# Tuning an antibody Fv against a DUF4437 protein

The target is a DUF4437 domain-containing protein from Streptomycetaceae: MMNPIDEEMRDMRNDKQEIIMPVADLKWEDMHPGSPQQFSVLWGDPDEGPFGMLLKQPGAGFEAGLHTHASDYHAVLVQGTWIHTVEGDSSTPTELTPGAYVFQPAWQYHNEKFPGSGDCIIYIHQLGKSDYIPKASHDSAAPSEDTQVGD

The starting binder is an antibody Fv: VH: QVHLVQSGSELKKPGASVKVSCKASGYLFNLEYVKWVRQAPGQGLEWMGWINIANGPPAYAQGFTGRFVFSLDTSVDTAFLEISSLKTEDTGIYYCATVVPPPGESPLNPHFSKDVWGRGTLVTVSS VL: QSVLTQPPSASGTPGQSVNISCSGSSSIIGNNYMYWYQQLPGTAPKLLIYRDNKRASGVPDRFSGSKSDTSASLAISGLRSEDEADYYCATSGSGSVNNLFGGGTKLTVL

A model of the two together, with the target as the first chain:
């Protein structure tokens, strides 16, 4: 016979299930058919958000290009070497190593580079639907950081 | 509509070089990459690799890390494949391809993305 | 290295169904999503199936895909003469540095 406290705890439990996924059970999807960029959705729905995924990027200097997202994301580097840069930041870029954390706010243009010799794996928690909004670099009047003329 | 227009057939001798072009119409070159695929006569399709449009270096599949060079000229929205020191086994059709996601859709759901291929360029290498 | 193996040919008559198989190791097929491409004579390949069993945009529902740990299958029901083509299975494979395509199957519609 279950006591009253155990019955109350059962009533407060939501319908969520634990997720336990050994590395051998991960299922990798190509970003596009035949792409060396791959991902594995761990939880949530990337078509609506929020969601969590592992993102696998090739190394050898691959570059994501200047882009932004409509939602914030939190990221932890799991494997490899990662350079994350924000548009307008002239500081020397830092090569991130596993365990590093990045918070990327929505609508801020940023770039990613992967200088290591092997694949780079990043855990990403994005607060809205997945997206990739590239900056139109060739025909756009991007904000200039060079103001030496004194406006 | 997005199209990839490839340069015409090439007839070359062993030891020569060839440069195949792949010109995009529309806004393809604001996207992530262009892929190259080879099809030898009577053979299946082979991924050769791809080039990242955002100024990253090209990436080559195993077996294509020498005489094969991908490049871009974004001022004319054109990708290039150059093959040096041509061999008779380089004979085949060379395709360029990309994927065009529709605006506002998830890039992680390829159902909405359009698979776009050039018509291919026949390169014949014979003595 | 493990490769995707397809029969070199298949045949059927209009209105019938045909299956095209694709075999490989569980580390290649079981652990990755499978794709199918159609190549009509003299044309570039076209994506038919992604994520094992999902149809690409504009692909008729008479095309369907299925998969087990070591095998994938493309089924074509209501076969039409316009389906005469080469069909390739494909997968990402680990690291995407090897040939990702099967050898291809020439489908003849009699």

Antibody residues carry the prefix H: or L: for the heavy or light chain, and unprefixed residues belong to the target. Numbering runs sequentially along each chain. All structures and outcomes here are computed rather than measured, so read every effect on binding as a prediction.

The site is mostly loops. Both antibody chains meet the target's stretch from Lys27 to Gln38. CDR-H2 sits against Pro58, Phe62 and Glu63, while CDR-H3 reaches a hydrophobic patch around Met31, Phe39 and Met53 and runs beside Lys129 to Tyr132.

Each mutant is built on the current lead, the best design so far, and compared with it.

## L:Tyr33Phe

L:Tyr33, in CDR-L1, rests against Lys27 and Glu29. Phenylalanine keeps its ring and drops its hydroxyl.

The mutant scores above the starting design and becomes the current lead. The ring meets the same residues, which suggests that the hydroxyl is dispensable. Nearby, L:Ser92 trades a hydrogen bond with Asp30 for one with the Trp28 backbone, though that exchange does not clearly explain the gain.

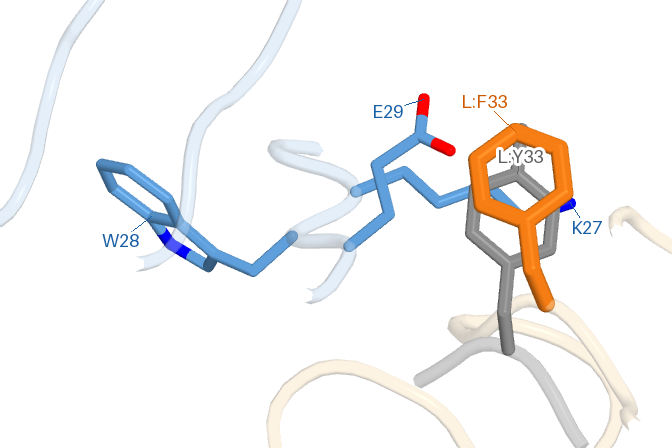
L:Tyr33Phe, with the old side chain in gray, the new one in orange, and the target's Lys27, Trp28 and Glu29 in blue. Dashes in these pictures mark polar contacts in a single prediction; a bond that most other predictions lack is treated as absent in the text.

## H:Trp50Tyr and H:Asn52Lys

Both substitutions fall in CDR-H2. H:Trp50 lies against Pro36, Pro58 and Phe62, while H:Asn52 touches Phe62 and hydrogen-bonds to the Glu63 backbone.

The pair scores far below the current lead and is dropped. The antibody can no longer be placed reliably on the target, so its new contacts are unknown. A smaller ring could cover less hydrophobic surface, and lysine could break the backbone bond, but this mutant cannot separate those effects.

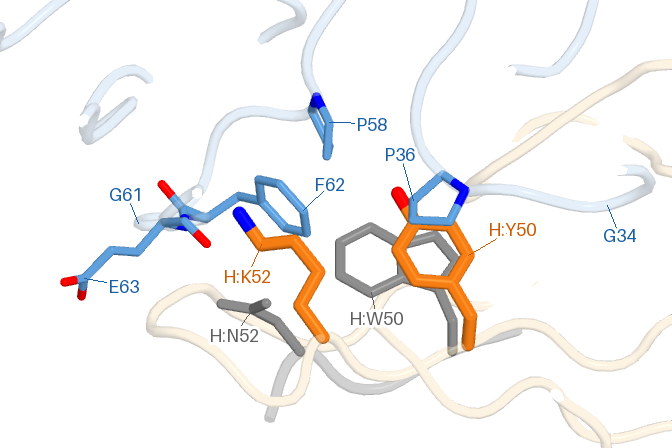
H:Trp50Tyr and H:Asn52Lys laid onto the earlier design's pose, near Pro36, Pro58, Phe62 and Glu63.

## H:Asn52Ile

Here H:Asn52 changes alone, swapping the amide that meets Phe62 and the Glu63 backbone for a branched hydrocarbon.

This mutant scores far below the current lead, with no dependable binding arrangement, so asparagine stays. Isoleucine is roughly similar in size, but its side chain cannot hydrogen-bond. The loss probably reflects that missing polarity, its branched shape, or both.

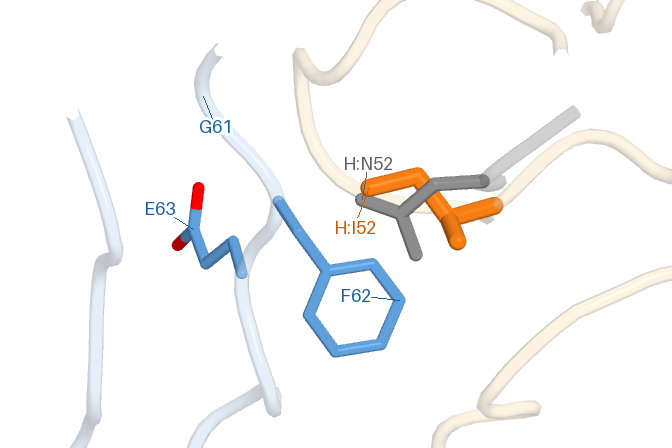
H:Asn52Ile with the target's Gly61, Phe62 and Glu63.

## H:Ala54Val

H:Ala54, further along CDR-H2, sits against Glu63. Valine adds two methyl groups.

The substitution scores above the current lead and is carried forward. Valine still meets Glu63, but the antibody shifts on the target. L:Ser96 comes against Pro36, while the L:Asp52 salt bridge to Lys27 and the L:Ser92 bond to Trp28 disappear. The benefit may come from a snugger local fit or from the overall repositioning.

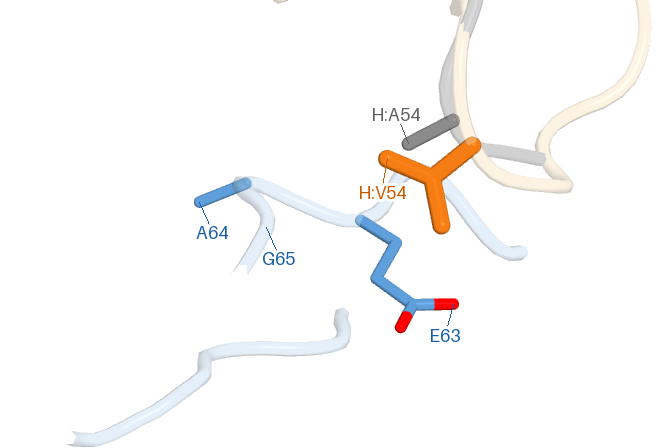
H:Ala54Val beside Glu63, Ala64 and Gly65.

## H:Pro57Val

Also in CDR-H2, H:Pro57 only grazes Ala60 and Gly61. Valine replaces its rigid ring.

Scoring above the current lead, this mutant takes its place. Valine touches the same residues just as lightly, so the contacts do not explain the gain. Removing proline's backbone constraint may let the loop settle more comfortably.

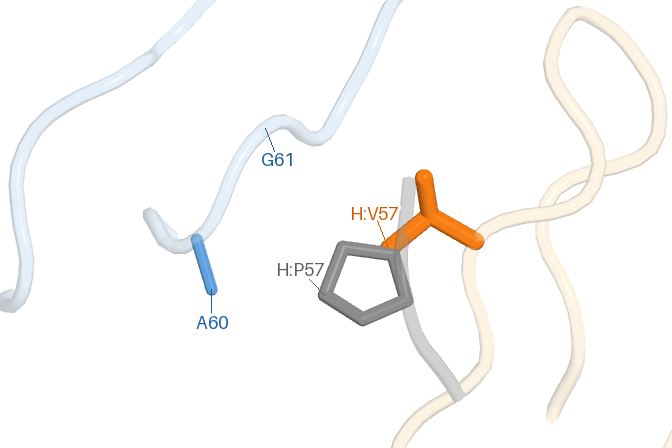
H:Pro57Val next to Ala60 and Gly61.

## H:Asn52His

H:Asn52 still touches Phe62 and bonds to the Glu63 backbone. Histidine offers hydrogen-bonding groups on a larger ring.

The result scores far below the current lead and is discarded, with no trustworthy placement on the target. Polarity alone appears insufficient here. Reaching a backbone group takes the right distance and angle, which the short amide of asparagine probably supplies.

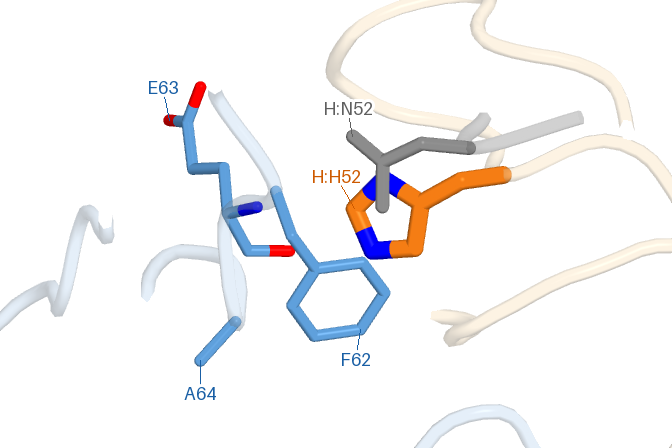
H:Asn52His with Phe62, Glu63 and Ala64.

## H:Phe29Ser and H:Pro101Ile

H:Phe29, in CDR-H1, leans on His138, while H:Pro101, in CDR-H3, has no lasting contact with the target. They become serine and isoleucine.

Together they score above the current lead, and both are kept. The serine just brushes Ser137, and the isoleucine finds no steady partner. New hydrogen bonds appear elsewhere: between the backbones of H:Glu105 and Tyr132, from H:Ser106 to Ser130, and from the L:Gly93 backbone to Asp30. Losing a bulky ring or a proline may help CDR-H3 align with the target, but neither substitution can be credited alone.

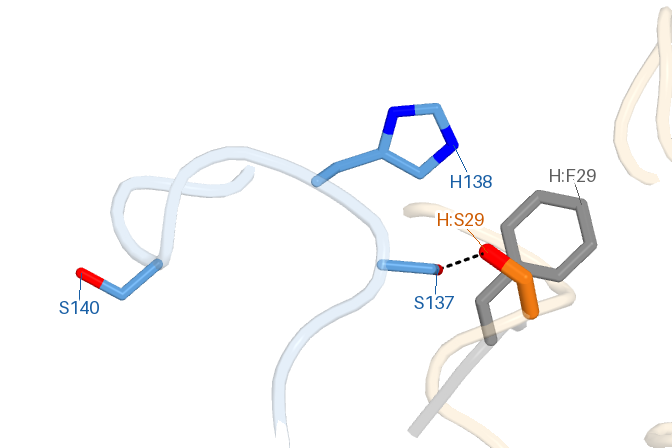
H:Phe29Ser near Ser137, His138 and Ser140.

## L:Tyr35Ile and L:Asn99Val

L:Tyr35, in CDR-L1, rests on Pro33. L:Asn99, in CDR-L3, hydrogen-bonds to Asp30 and touches Gly34. Both become branched hydrophobic residues.

The mutant scores about level with the current lead and is not adopted. Isoleucine keeps the Pro33 contact, whereas valine loses the Asp30 bond and scarcely reaches Gly34. Hydrogen bonds from L:Ser92 to Trp28, which had returned in the current lead, and from L:Gly93 to Asp30 and Gln38 also vanish. Either this polar network contributes little, or something offsets its loss.

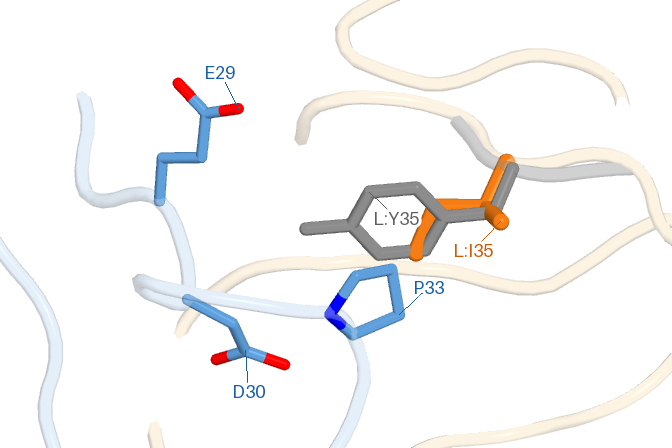
L:Tyr35Ile with Glu29, Asp30 and Pro33.

## L:Asn31Lys

L:Asn31, in CDR-L1, makes only glancing contact with Lys27. Lysine adds length and a positive charge.

The score is essentially unchanged, and the current lead stays. The new side chain likewise only skims Lys27, probably leaving its charge in solvent. The same L:Ser92 and L:Gly93 hydrogen bonds drop out, another hint that they carry little weight.

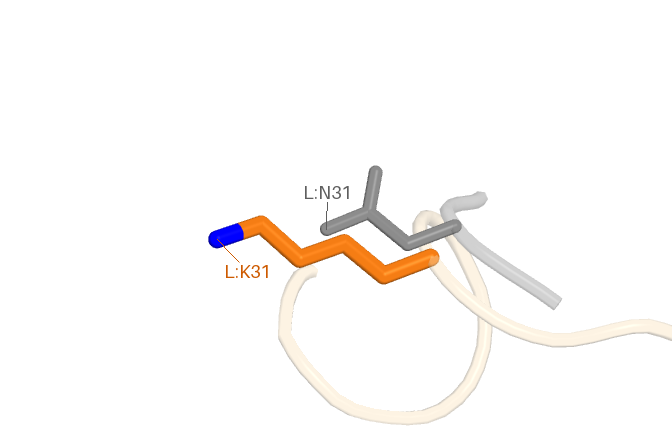
L:Asn31Lys, with no target residue close enough to be drawn.

## L:Tyr35Asp and L:Ser92Gly

Aspartate replaces the L:Tyr35 ring that lies on Pro33, and glycine removes the L:Ser92 side chain that links CDR-L3 to the Trp28 backbone.

This pair roughly ties with the current lead and is left behind. Aspartate still meets Pro33 but sits near the like-charged Asp30, which the glycine only brushes. H:Ser113 gains a hydrogen bond to His32, and L:Arg51 reaches Phe39 and bonds to the Asp30 backbone. The intermittent L:Asp52 salt bridge and the L:Gly93 bond to Gln38 are lost. Gains and losses plausibly cancel.

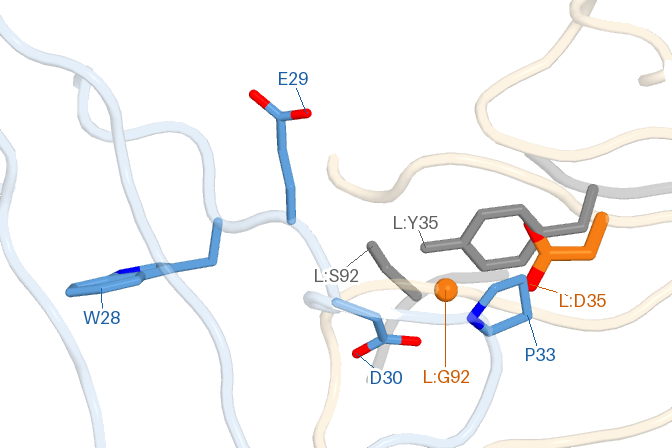
L:Tyr35Asp and L:Ser92Gly beside Trp28, Glu29, Asp30 and Pro33.

## H:Glu32Gln and L:Asn99Leu

H:Glu32, in CDR-H1, hydrogen-bonds to Tyr132, and glutamine keeps its shape without the charge. L:Asn99, which bonds to Asp30 and touches Gly34, becomes leucine.

The combination scores above the current lead and replaces it. Glutamine keeps the Tyr132 bond and adds bonds to Gln37 and the Ala64 backbone. Leucine gives up Asp30 and lies against Pro33 and Gly34. H:Ser113 bonds to His32, while the light chain loses further polar links to Lys27, Trp28 and Asp30.

An amide can donate hydrogen bonds where a charged carboxylate cannot, and leucine suits proline's nonpolar ring. Either or both could account for the gain.

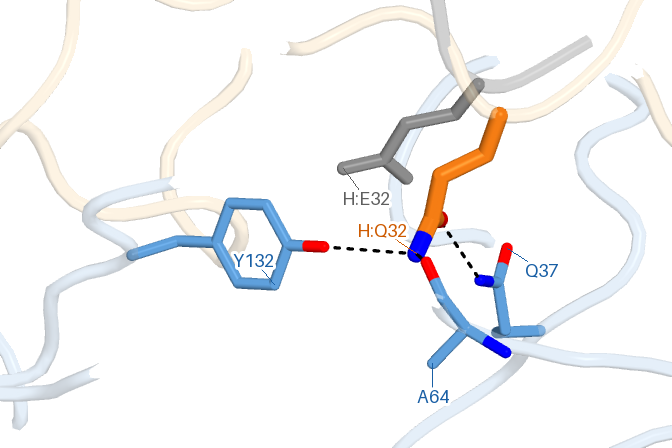
H:Glu32Gln with Gln37, Ala64 and Tyr132.

## L:Val97Thr

L:Val97, in CDR-L3, just reaches Gly34. Threonine has nearly the same shape, with a hydroxyl in place of a methyl group.

The mutant scores on a par with the current lead, so valine remains. Threonine makes no consistent target contact, suggesting that this position is too peripheral for the change to matter.

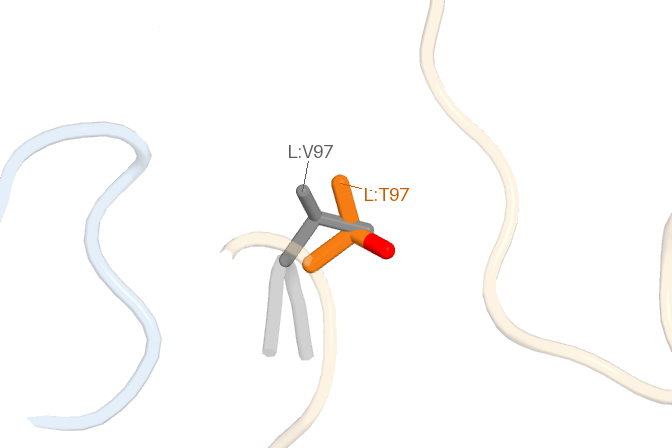
L:Val97Thr, with no target residue near enough to appear.

## H:Trp50Glu and H:Ser106His

Glutamate replaces the H:Trp50 ring that covers Pro36, Pro58 and Phe62. In CDR-H3, histidine replaces H:Ser106, which touches and hydrogen-bonds to Ser130.

These substitutions score far below the current lead, and neither is kept. Glutamate bonds to His32 and retains Pro36 but leaves Pro58 and Phe62. Histidine touches Pro46, Asp47 and Ser130, bonding to Asp47 and the Pro46 backbone. Among other rearrangements, H:Leu108 loses Pro46 and H:Gln32 loses Gln37.

New hydrogen bonds probably cannot repay the cost of putting a charge where a broad ring covered hydrophobic surface, although the histidine may share the blame.

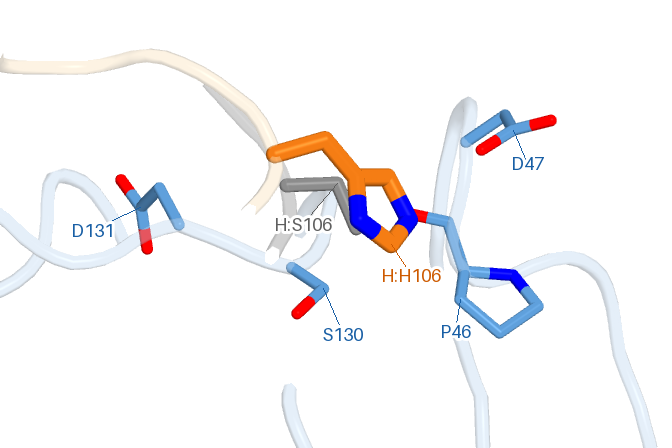
H:Ser106His near Pro46, Asp47, Ser130 and Asp131.

## H:Asn52Lys

Lysine now replaces H:Asn52, the partner of Phe62 and the Glu63 backbone, with H:Trp50 intact.

On its own, this substitution scores below the current lead and is rejected. Lysine lies against Phe62 and Ala64 but makes no bond to Glu63. The H:Gln32 bonds to Gln37 and Ala64 disappear, as does the H:Ser113 bond to His32. This again points to a need for asparagine's particular geometry. The steeper fall alongside H:Trp50Tyr suggests that changing the tryptophan has its own cost, though the two mutants come from different leads.

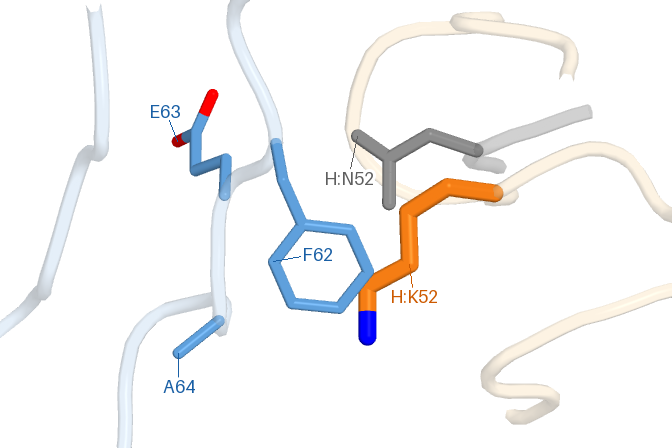
H:Asn52Lys beside Phe62, Glu63 and Ala64.

## The best design

The best design carries H:Phe29Ser, H:Glu32Gln, H:Ala54Val, H:Pro57Val, H:Pro101Ile, L:Tyr33Phe and L:Asn99Leu. It scores far above the starting design, and its interface is predicted with confidence.

Its sequence is: VH: QVHLVQSGSELKKPGASVKVSCKASGYLSNLQYVKWVRQAPGQGLEWMGWINIVNGVPAYAQGFTGRFVFSLDTSVDTAFLEISSLKTEDTGIYYCATVVIPPGESPLNPHFSKDVWGRGTLVTVSS VL: QSVLTQPPSASGTPGQSVNISCSGSSSIIGNNFMYWYQQLPGTAPKLLIYRDNKRASGVPDRFSGSKSDTSASLAISGLRSEDEADYYCATSGSGSVNLLFGGGTKLTVL

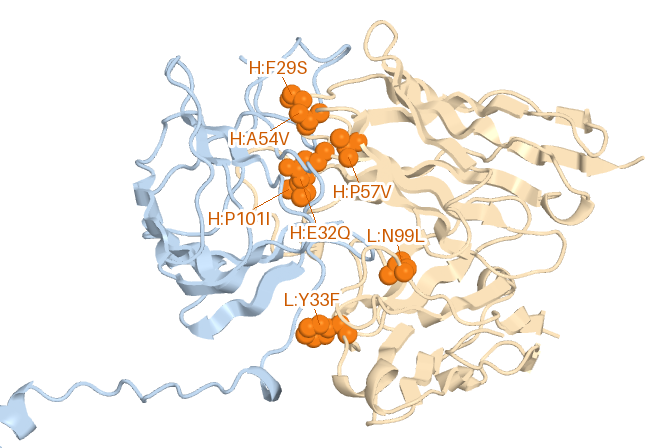
The whole final complex, with the target in pale blue, the binder in pale orange, and side chains that differ from the start as orange spheres.

## What this target wants

The predictions most clearly favor keeping H:Asn52, a short amide that reaches the Glu63 backbone. Isoleucine, histidine and lysine all fare worse there. They also appear to favor the broad ring of H:Trp50 over Pro36, Pro58 and Phe62, although its replacements occur only in pairs. Nearby, valine is preferred at H:54 and H:57.

In the modelled complex, CDR-H3 sets H:Leu108 against Met31, Phe39, Pro46, Phe51 and Met53, and pairs its backbone with Tyr132. That leucine looks like an anchor but is never tested. H:Gln32 with L:Leu99 is favored as a pair, supplying a neutral hydrogen-bonding group near Gln37 and nonpolar cover for Pro33. H:Ser29 with H:Ile101 is likewise favored only as a pair.

The light chain is more forgiving. Phenylalanine is preferred to tyrosine at L:33, while mutants involving L:31, L:35, L:92 and L:97 change predicted binding little. Overall, the predictions favor modest adjustments around an intact CDR-H2 core, and argue against giving up its backbone hydrogen bond or shrinking its aromatic surface.